Biochemist: The target is a FERM domain-containing protein from a Bacteroidota bacterium, possibly just one domain of it, and the binder is a nanobody.

Target: MVTHSKDFEAEVRQGWFSVRRFVKDHHGKRPDLTAVLLLIGLNEVSHASESPSKEEIVDLIHVGTCTSLSIGEHYVLKQKDNQDWPHFELDKPLPSFESMRTQETYLKYYVIQYFKSKHYISDND

Starting nanobody: QVQLQESGGGLVQAGGSLRLSCAASGSISDVLSMGWYRQAPGKQRELVAHSFPSGRAYYADSVKGRFTISRDNAKNTVYLQMNSLKPEDTAVYYCNAFVGSGGRLFQQYWGQGTQVTVSS

Predicted complex (target, then binder):
């Protein structure tokens, strides 16, 4: 059962603030986590529809989630299909978390690493 | 919480067919994907197929053209039709569901597994 140290939680809070600031500056609205995951999915699918359906939005959130977690080796990109859509395999098991807040903090950490890897935010934010 | 119950495994001769089912029950929120993994003795678990709400599906190269995944969203059930079975398909097949909550948080659920054995 995973719990987070206070130092880890503070790191995530700081990085999450930087992510939200970046998104507000570039898209005009401060996002929640779901919105950020959707943006990651849109960034990774170069041919994403200009008006995705409700179901396609869910698919894109899945891409954003898997992309972020792949930085922690939980998901591995297996292939892109003939429409260039990325498909992921769960490899390293996800941890057991004591709460939904603990899970959210864990996912935010990898979202922050994604933004750092794209140079959208500073490595020391 | 969510429970996954697999069924449909068994012993079949090479060239035969089986249909696996996986029903999800419990406190179900948004299902982001459902699918099947398998693990043969001495091998790593591998993704076989999974299905997305949009109708998009993935198949491992080793099963393309032989296996078909389908969903019944009203029953929160996924099916794997396995045709032209080969001895190398012998494995324990596990259902997997990736489920989001209202905050789009993730949780992974696994079934207990169902044995598929393909005799030569």
């Amino acid at each position: 059962m995973v719990t987070h140290s206070k130092d880890f939680e503070a790191e995530v809070r700081q990085g999450w603030f930087s992510v939200r600031r970046f998104v507000k500056d570039h898209h005009g609205k401060r996002p929640d986590l779901t919105a950020v995951l959707l943006l990651i999915g849109l960034n990774e699918v170069s041919h994403a529809s200009e008006s995705p359906s409700k179901e396609e939005i869910v698919d894109l959130i899945h891409v954003g989630t898997c992309t972020s977690l792949s930085i922690g080796e939980h998901y591995v990109l297996k292939q892109k299909d003939n429409q260039d859509w990325p498909h992921f395999e769960l490899d390293k098991p996800l941890p057991s978390f004591e709460s939904m807040r603990t899970q959210e903090t864990y996912l935010k950490y990898y979202v922050i690493q994604y933004f750092k890897s794209k140079h959208y935010i500073s490595d020391n934010d | 919480q969510v429970q996954l119950q697999e069924s449909g495994g068994g012993l079949v001769q090479a060239g035969g067919s089986l249909r696996l089912s996986c029903a999800a029950s419990g406190s179900i929120s948004d299902v982001l994907s459902m699918g099947w993994y398998r693990q043969a003795p001495g091998k790593q678990r591998e993704l076989v197929a999974h299905s997305f709400p949009s109708g998009r599906a993935y198949y491992a190269d080793s099963v393309k053209g032989r296996f078909t995944i389908s969903r019944d969203n009203a029953k929160n059930t996924v099916y794997l039709q396995m045709n032209s079975l080969k001895p190398e398909d012998t494995a324990v097949y596990y259902c997997n569901a990736f489920v989001g909550s209202g905050g789009r948080l993730f949780q992974q659920y696994w079934g207990q597994g169902t044995q598929v054995t393909v005799s030569s």

How does the nanobody sit?

Structural biologist: Every structure and binding outcome here is a computed prediction, with nothing measured. Numbering is sequential along each chain, without an antibody scheme.

In CDR2, Phe52, Pro53 and Ser54 lie against a target helix bearing Glu55, Val58, Asp59 and His62, while Arg56 and Tyr58 reach the target's loops around Gln79 and His87. In CDR3, Phe98, Leu105, Phe106 and Gln108 cover a largely hydrophobic surface that includes the target's Leu69, Tyr75 and Leu94. Framework residues Tyr37, Leu47 and Trp110 meet a target strand at Glu89 and Leu90.

Biochemist: What's the verdict on F106K, in CDR3?

Structural biologist: Unfavourable, with weaker predicted binding. Phe106 nestles among the target's Leu69, Leu94, Phe97 and Leu107. Lysine gives that up for a backbone hydrogen bond to the target's Tyr75, and the nanobody shifts. A charge is probably unwelcome beside so greasy a patch.

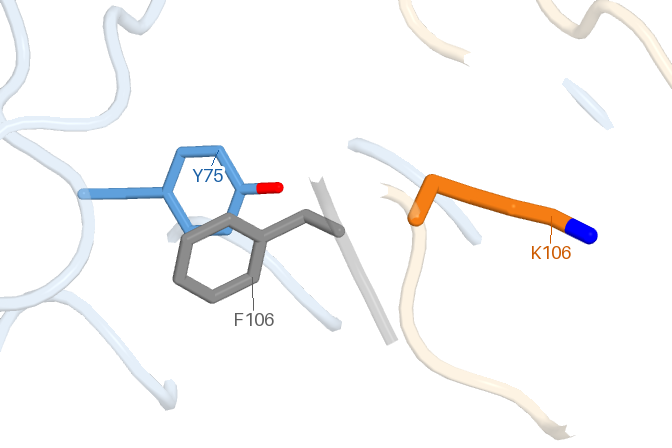
F106K near the target's Tyr75, with the old side chain gray, the new one orange and target residues blue. Only one of the repeated predictions is pictured each time, with dashes for its possible hydrogen bonds; the text counts only contacts that most of the models share.

Biochemist: How does H50R, in CDR2, change predicted affinity?

Structural biologist: It probably leaves it unchanged. His50 only grazes the target's His87 and Phe88, and arginine just brushes His87. The nanobody moves, losing Tyr37's hydrogen bond to the target's Leu90 but gaining a salt bridge from Arg45 to the target's Glu89. Such trades may cancel out.

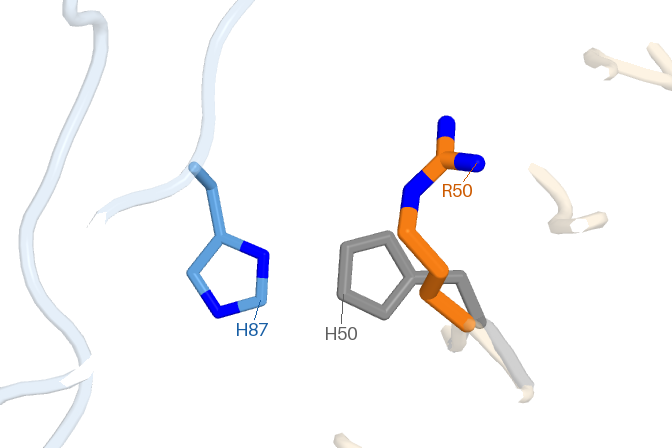
H50R beside the target's His87.

Biochemist: Is N96R, in CDR3, an upgrade over the best design so far?

Structural biologist: No, it's predicted to be a large downgrade. Asn96 has no lasting contact with the target, yet the arginine variant can't be placed reliably. The contacts don't explain that, though a long, charged side chain might disturb the base of the loop.

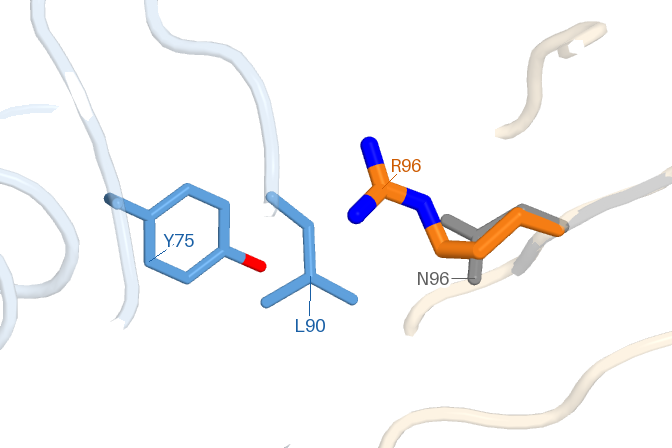
N96R on the earlier design's pose, with the target's Tyr75 and Leu90.

Biochemist: What's the verdict on F106S?

Structural biologist: Neutral, with predicted binding about the same. The ring's hydrophobic packing goes, but in a shifted pose Ser106 hydrogen bonds to the target's Tyr75 through both backbone and side chain. So the ring is dispensable in this setting, and a small neutral residue seems easier to accommodate than lysine.

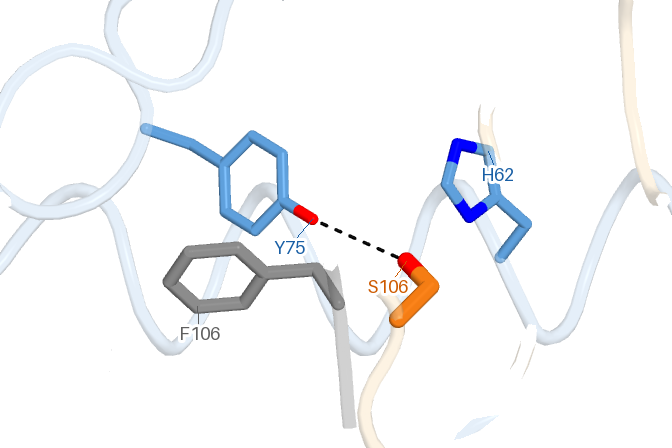
F106S with the target's His62 and Tyr75.

Biochemist: What does S54D, in CDR2, do to predicted affinity?

Structural biologist: It probably lowers it sharply. Ser54 rests on the target's Glu55 and hydrogen bonds to Asp59, whereas the aspartate variant finds no dependable pose. A carboxylate among those acidic residues would likely be repelled.

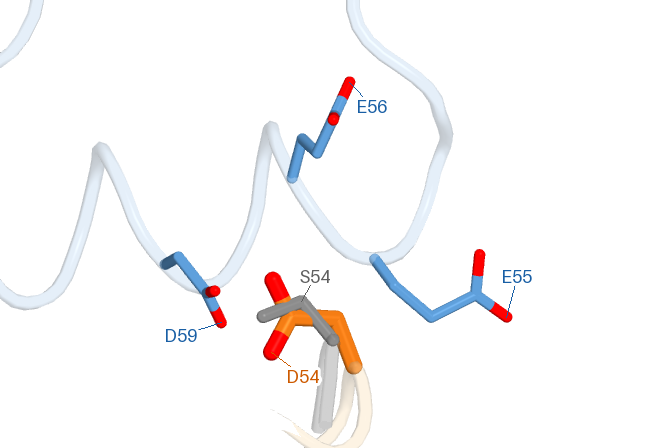
S54D on the earlier design's pose, with the target's Glu55, Glu56 and Asp59.

Biochemist: Is S54I an upgrade?

Structural biologist: No, it's a steep predicted downgrade, and the binding mode becomes uncertain. Isoleucine has no hydroxyl to offer the target's Asp59, and it would push a branched hydrocarbon against charged groups.

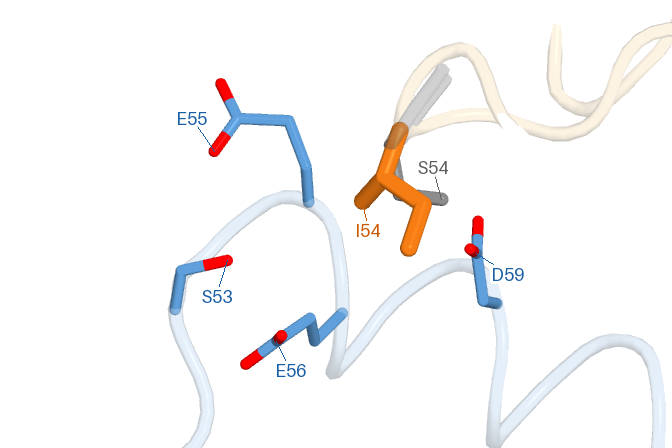
S54I on the earlier design's pose, with the target's Ser53, Glu55, Glu56 and Asp59.

Biochemist: And the verdict on S54N?

Structural biologist: Strongly unfavourable for predicted binding, with no convincing placement. Asparagine is neutral and could donate a hydrogen bond to the target's Asp59, as serine does, so polarity alone seems insufficient.

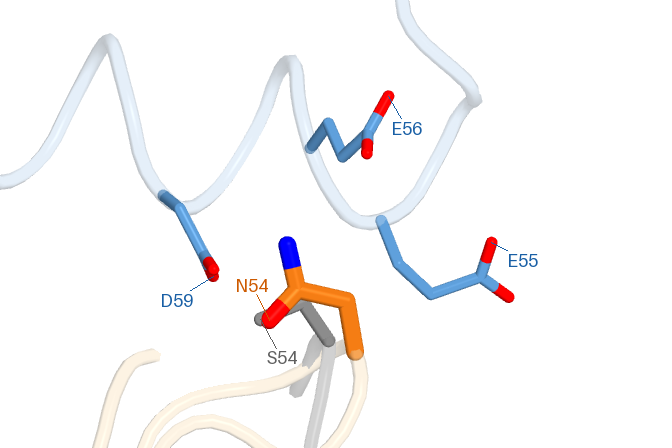
S54N on the earlier design's pose, with the target's Glu55, Glu56 and Asp59.

Biochemist: How does Q108Y, in CDR3, change predicted affinity?

Structural biologist: It probably cuts it heavily. Gln108 hydrogen bonds to the target's Tyr75 and leans on Leu90 and Leu94. With tyrosine, the model can't settle on an arrangement. The big ring may be too long to fit there and keep that bond.

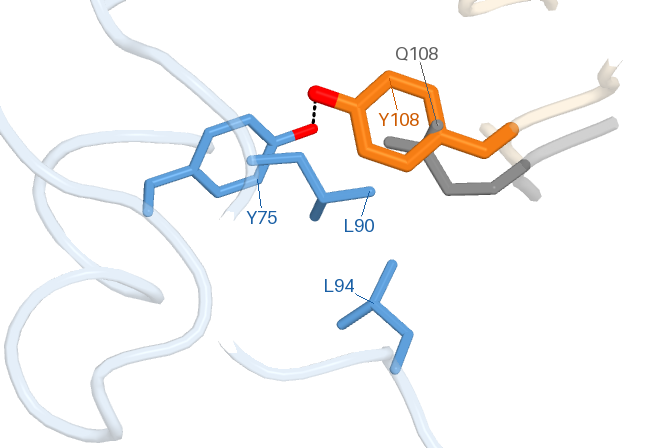
Q108Y with the target's Tyr75, Leu90 and Leu94.

Biochemist: Does S54T improve on the best design so far?

Structural biologist: No, it's predicted to be a major downgrade, and the pose is unreliable. Threonine keeps a hydroxyl and adds only a methyl group. That suggests branching next to the backbone upsets serine's close fit against the target's Glu55 and Asp59.

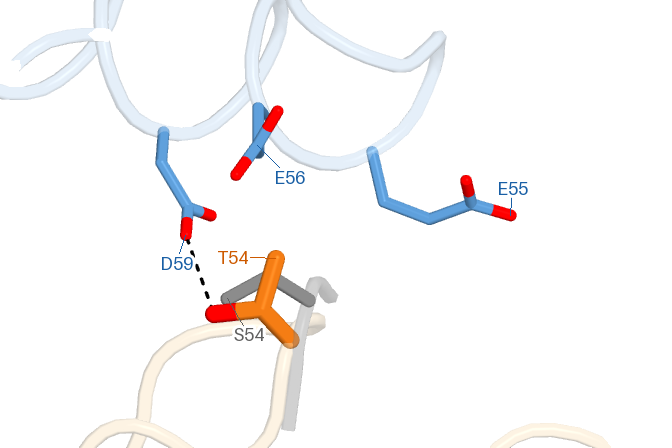
S54T with the target's Glu55, Glu56 and Asp59.

Biochemist: What's the verdict on R56M, in CDR2?

Structural biologist: Very unfavourable, with much weaker binding expected. Arg56 forms a salt bridge with the target's Asp81 and lies against Trp85 and His87. The methionine variant has no well-defined position on the target. It keeps a long side chain but drops the charge, which this acidic neighbourhood probably rewards.

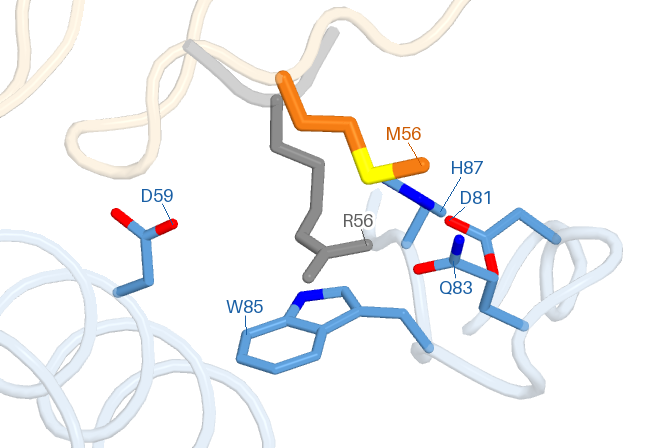
R56M on the earlier design's pose, with the target's Asp59, Asp81, Trp85 and His87.

Biochemist: How does F98Q, in CDR3, affect predicted affinity?

Structural biologist: It probably lowers it a great deal. Phe98 presses against the target's His62 and Thr65, and with glutamine no trustworthy complex emerges. A flexible amide is presumably a poor substitute for a flat ring against that helix.

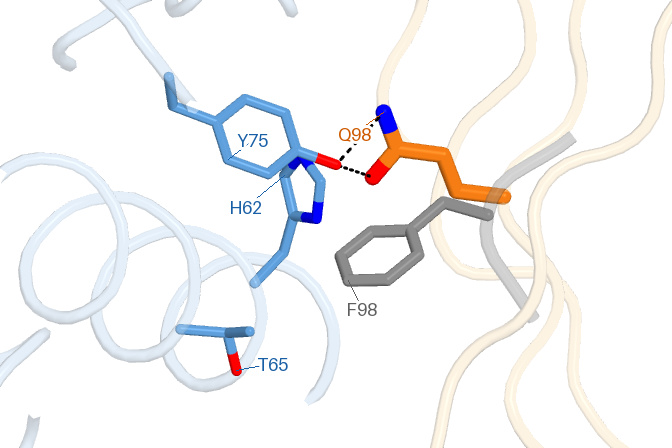
F98Q with the target's His62, Thr65 and Tyr75.

Biochemist: Is P53N/Q108H, with swaps in CDR2 and CDR3, an upgrade?

Structural biologist: Yes, it's a predicted upgrade, and it becomes the best design so far. Pro53 packs against the target's Glu55 and Val58. Asn53 keeps the Val58 contact and adds a backbone hydrogen bond to Asp59, plausibly through the NH that proline lacks.

His108 keeps the hydrogen bond to the target's Tyr75 and also packs against it, staying on Leu90 but leaving Leu94. Elsewhere, the binder's His50 gains a hydrogen bond to the target's His87, and Phe52 reaches the target's Val63 and Trp85. The swaps arrive together, so neither can take the credit alone.

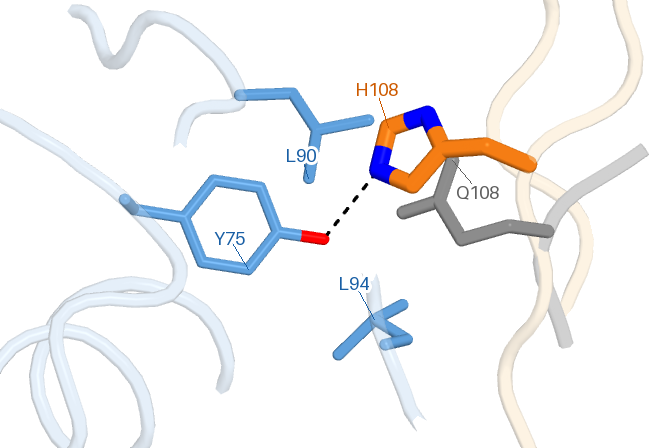
The Q108H swap of P53N/Q108H, with the target's Tyr75, Leu90 and Leu94.

Biochemist: With both carried forward, what's the verdict on S54R?

Structural biologist: Unfavourable, with binding predicted to weaken. Ser54 now holds the target's Asp59 through both backbone and side chain. Arginine loses those hydrogen bonds and keeps only the contact with Glu55, while the binder's Asn53 slips off the target's Val58. Complementary charge apparently can't replace serine's fit.

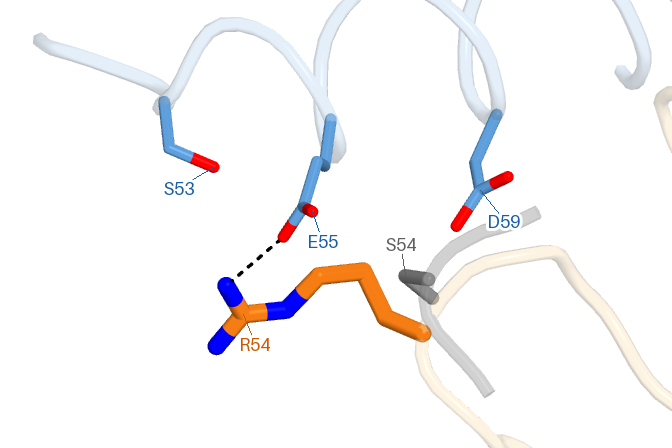
S54R with the target's Ser53, Glu55 and Asp59.

Biochemist: How does F52N/F106S change predicted affinity?

Structural biologist: It probably lowers it drastically, leaving the pose in doubt. In the best design so far, Phe52 spans the target's Asp59, His62, Val63, Trp85 and His87, while Phe106 sits on Leu69, Leu94, Gln103 and Leu107. F106S alone is neutral in the starting design, which casts suspicion on F52N. But the background differs, and losing both hydrophobic anchors at once could be the problem.

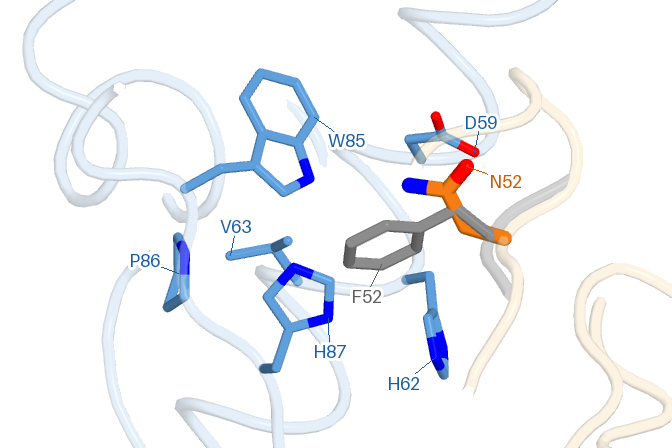
The F52N swap of F52N/F106S on the earlier design's pose, with the target's Asp59, His62, Trp85 and His87.

Biochemist: Is N53A an upgrade over the best design so far?

Structural biologist: Yes, the prediction makes it an upgrade, so Ala53 is carried forward alongside His108. Alanine keeps the packing on the target's Val58 and the backbone hydrogen bond to Asp59, and it restores contact with Glu55. The asparagine amide appears unnecessary, with a methyl group and a free backbone NH doing the job.

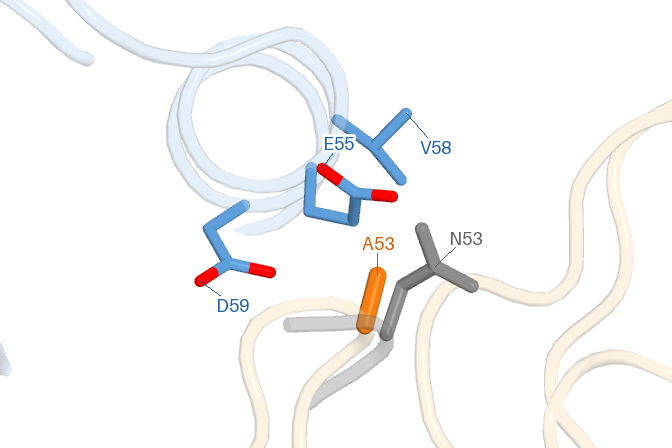
N53A with the target's Glu55, Val58 and Asp59.

Biochemist: What's the verdict on S54N in this background?

Structural biologist: Strongly unfavourable, with far weaker predicted binding. Asn54 retains serine's contact with the target's Glu55 and its hydrogen bonds to Asp59, and even packs against Asp59. Elsewhere, the binder's Tyr37 loses touch with the target's Glu89. Those contacts don't account for so large a drop.

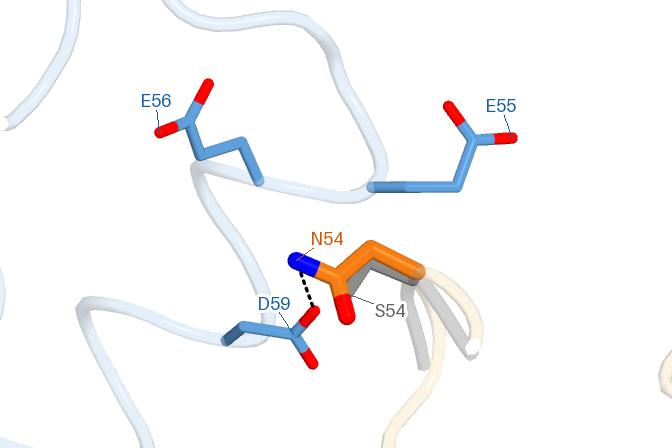
S54N with the target's Glu55, Glu56 and Asp59.

Biochemist: How does F52L change predicted affinity?

Structural biologist: It probably raises it, and the swap is kept. Leucine stays against the target's Asp59 and His87 but gives up the ring's contact with His62. The binder's Arg56 also loses its salt bridge to the target's Asp81, though it pairs with Asp59 in this variant.

In CDR3, Gly102 gains a backbone hydrogen bond to the target's Thr34, and Arg104 settles against the target's Met100 and Glu104. A smaller hydrophobic residue at 52 may let the whole nanobody seat better.

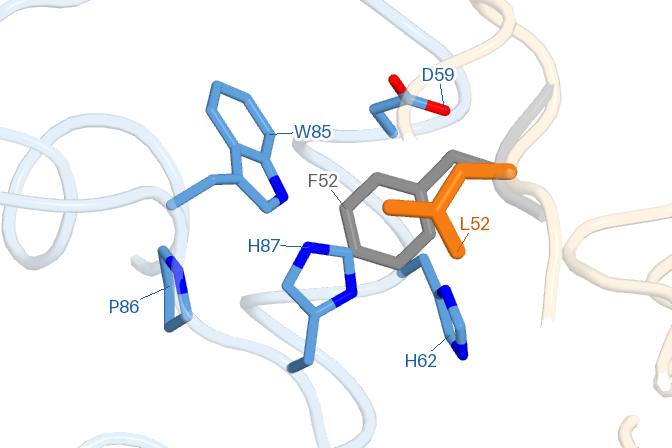
F52L with the target's Asp59, His62, Trp85 and His87.

Biochemist: Which design comes out best overall?

Structural biologist: The one carrying F52L/P53A/Q108H. It's predicted to bind far better than the start, and its interface is modelled with confidence.

Final nanobody: QVQLQESGGGLVQAGGSLRLSCAASGSISDVLSMGWYRQAPGKQRELVAHSLASGRAYYADSVKGRFTISRDNAKNTVYLQMNSLKPEDTAVYYCNAFVGSGGRLFQHYWGQGTQVTVSS

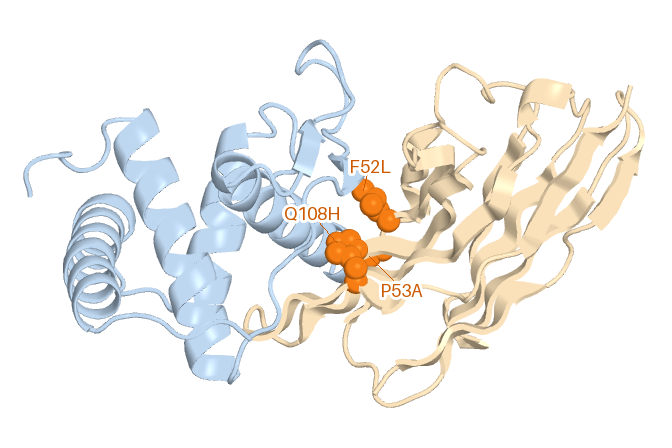
The final complex, with the target pale blue, the binder pale orange and the side chains that differ from the start as orange spheres.

Biochemist: So what does this target want from a binder?

Structural biologist: The predictions favour a compact CDR2 against the target's acidic helix. That means leucine at 52, alanine at 53 with its backbone free to bond to Asp59, and serine at 54, where every replacement tried does worse. Arginine is favoured at 56, within reach of the target's aspartates and Trp85.

In CDR3, they favour phenylalanine at 98 against the target's His62, and a moderately sized hydrogen bonder such as histidine at 108 against Tyr75. Phe106 covers the target's leucine-rich patch, although serine is tolerated there in the starting design. Framework residues Tyr37, Arg45 and Leu47 hold the target's strand at Glu89 and Leu90, but no swap tests them.

They argue against acidic, branched or larger side chains at 54, losing the charge at 56, arginine at 96, glutamine at 98, lysine at 106, tyrosine at 108, and making 52 and 106 polar together.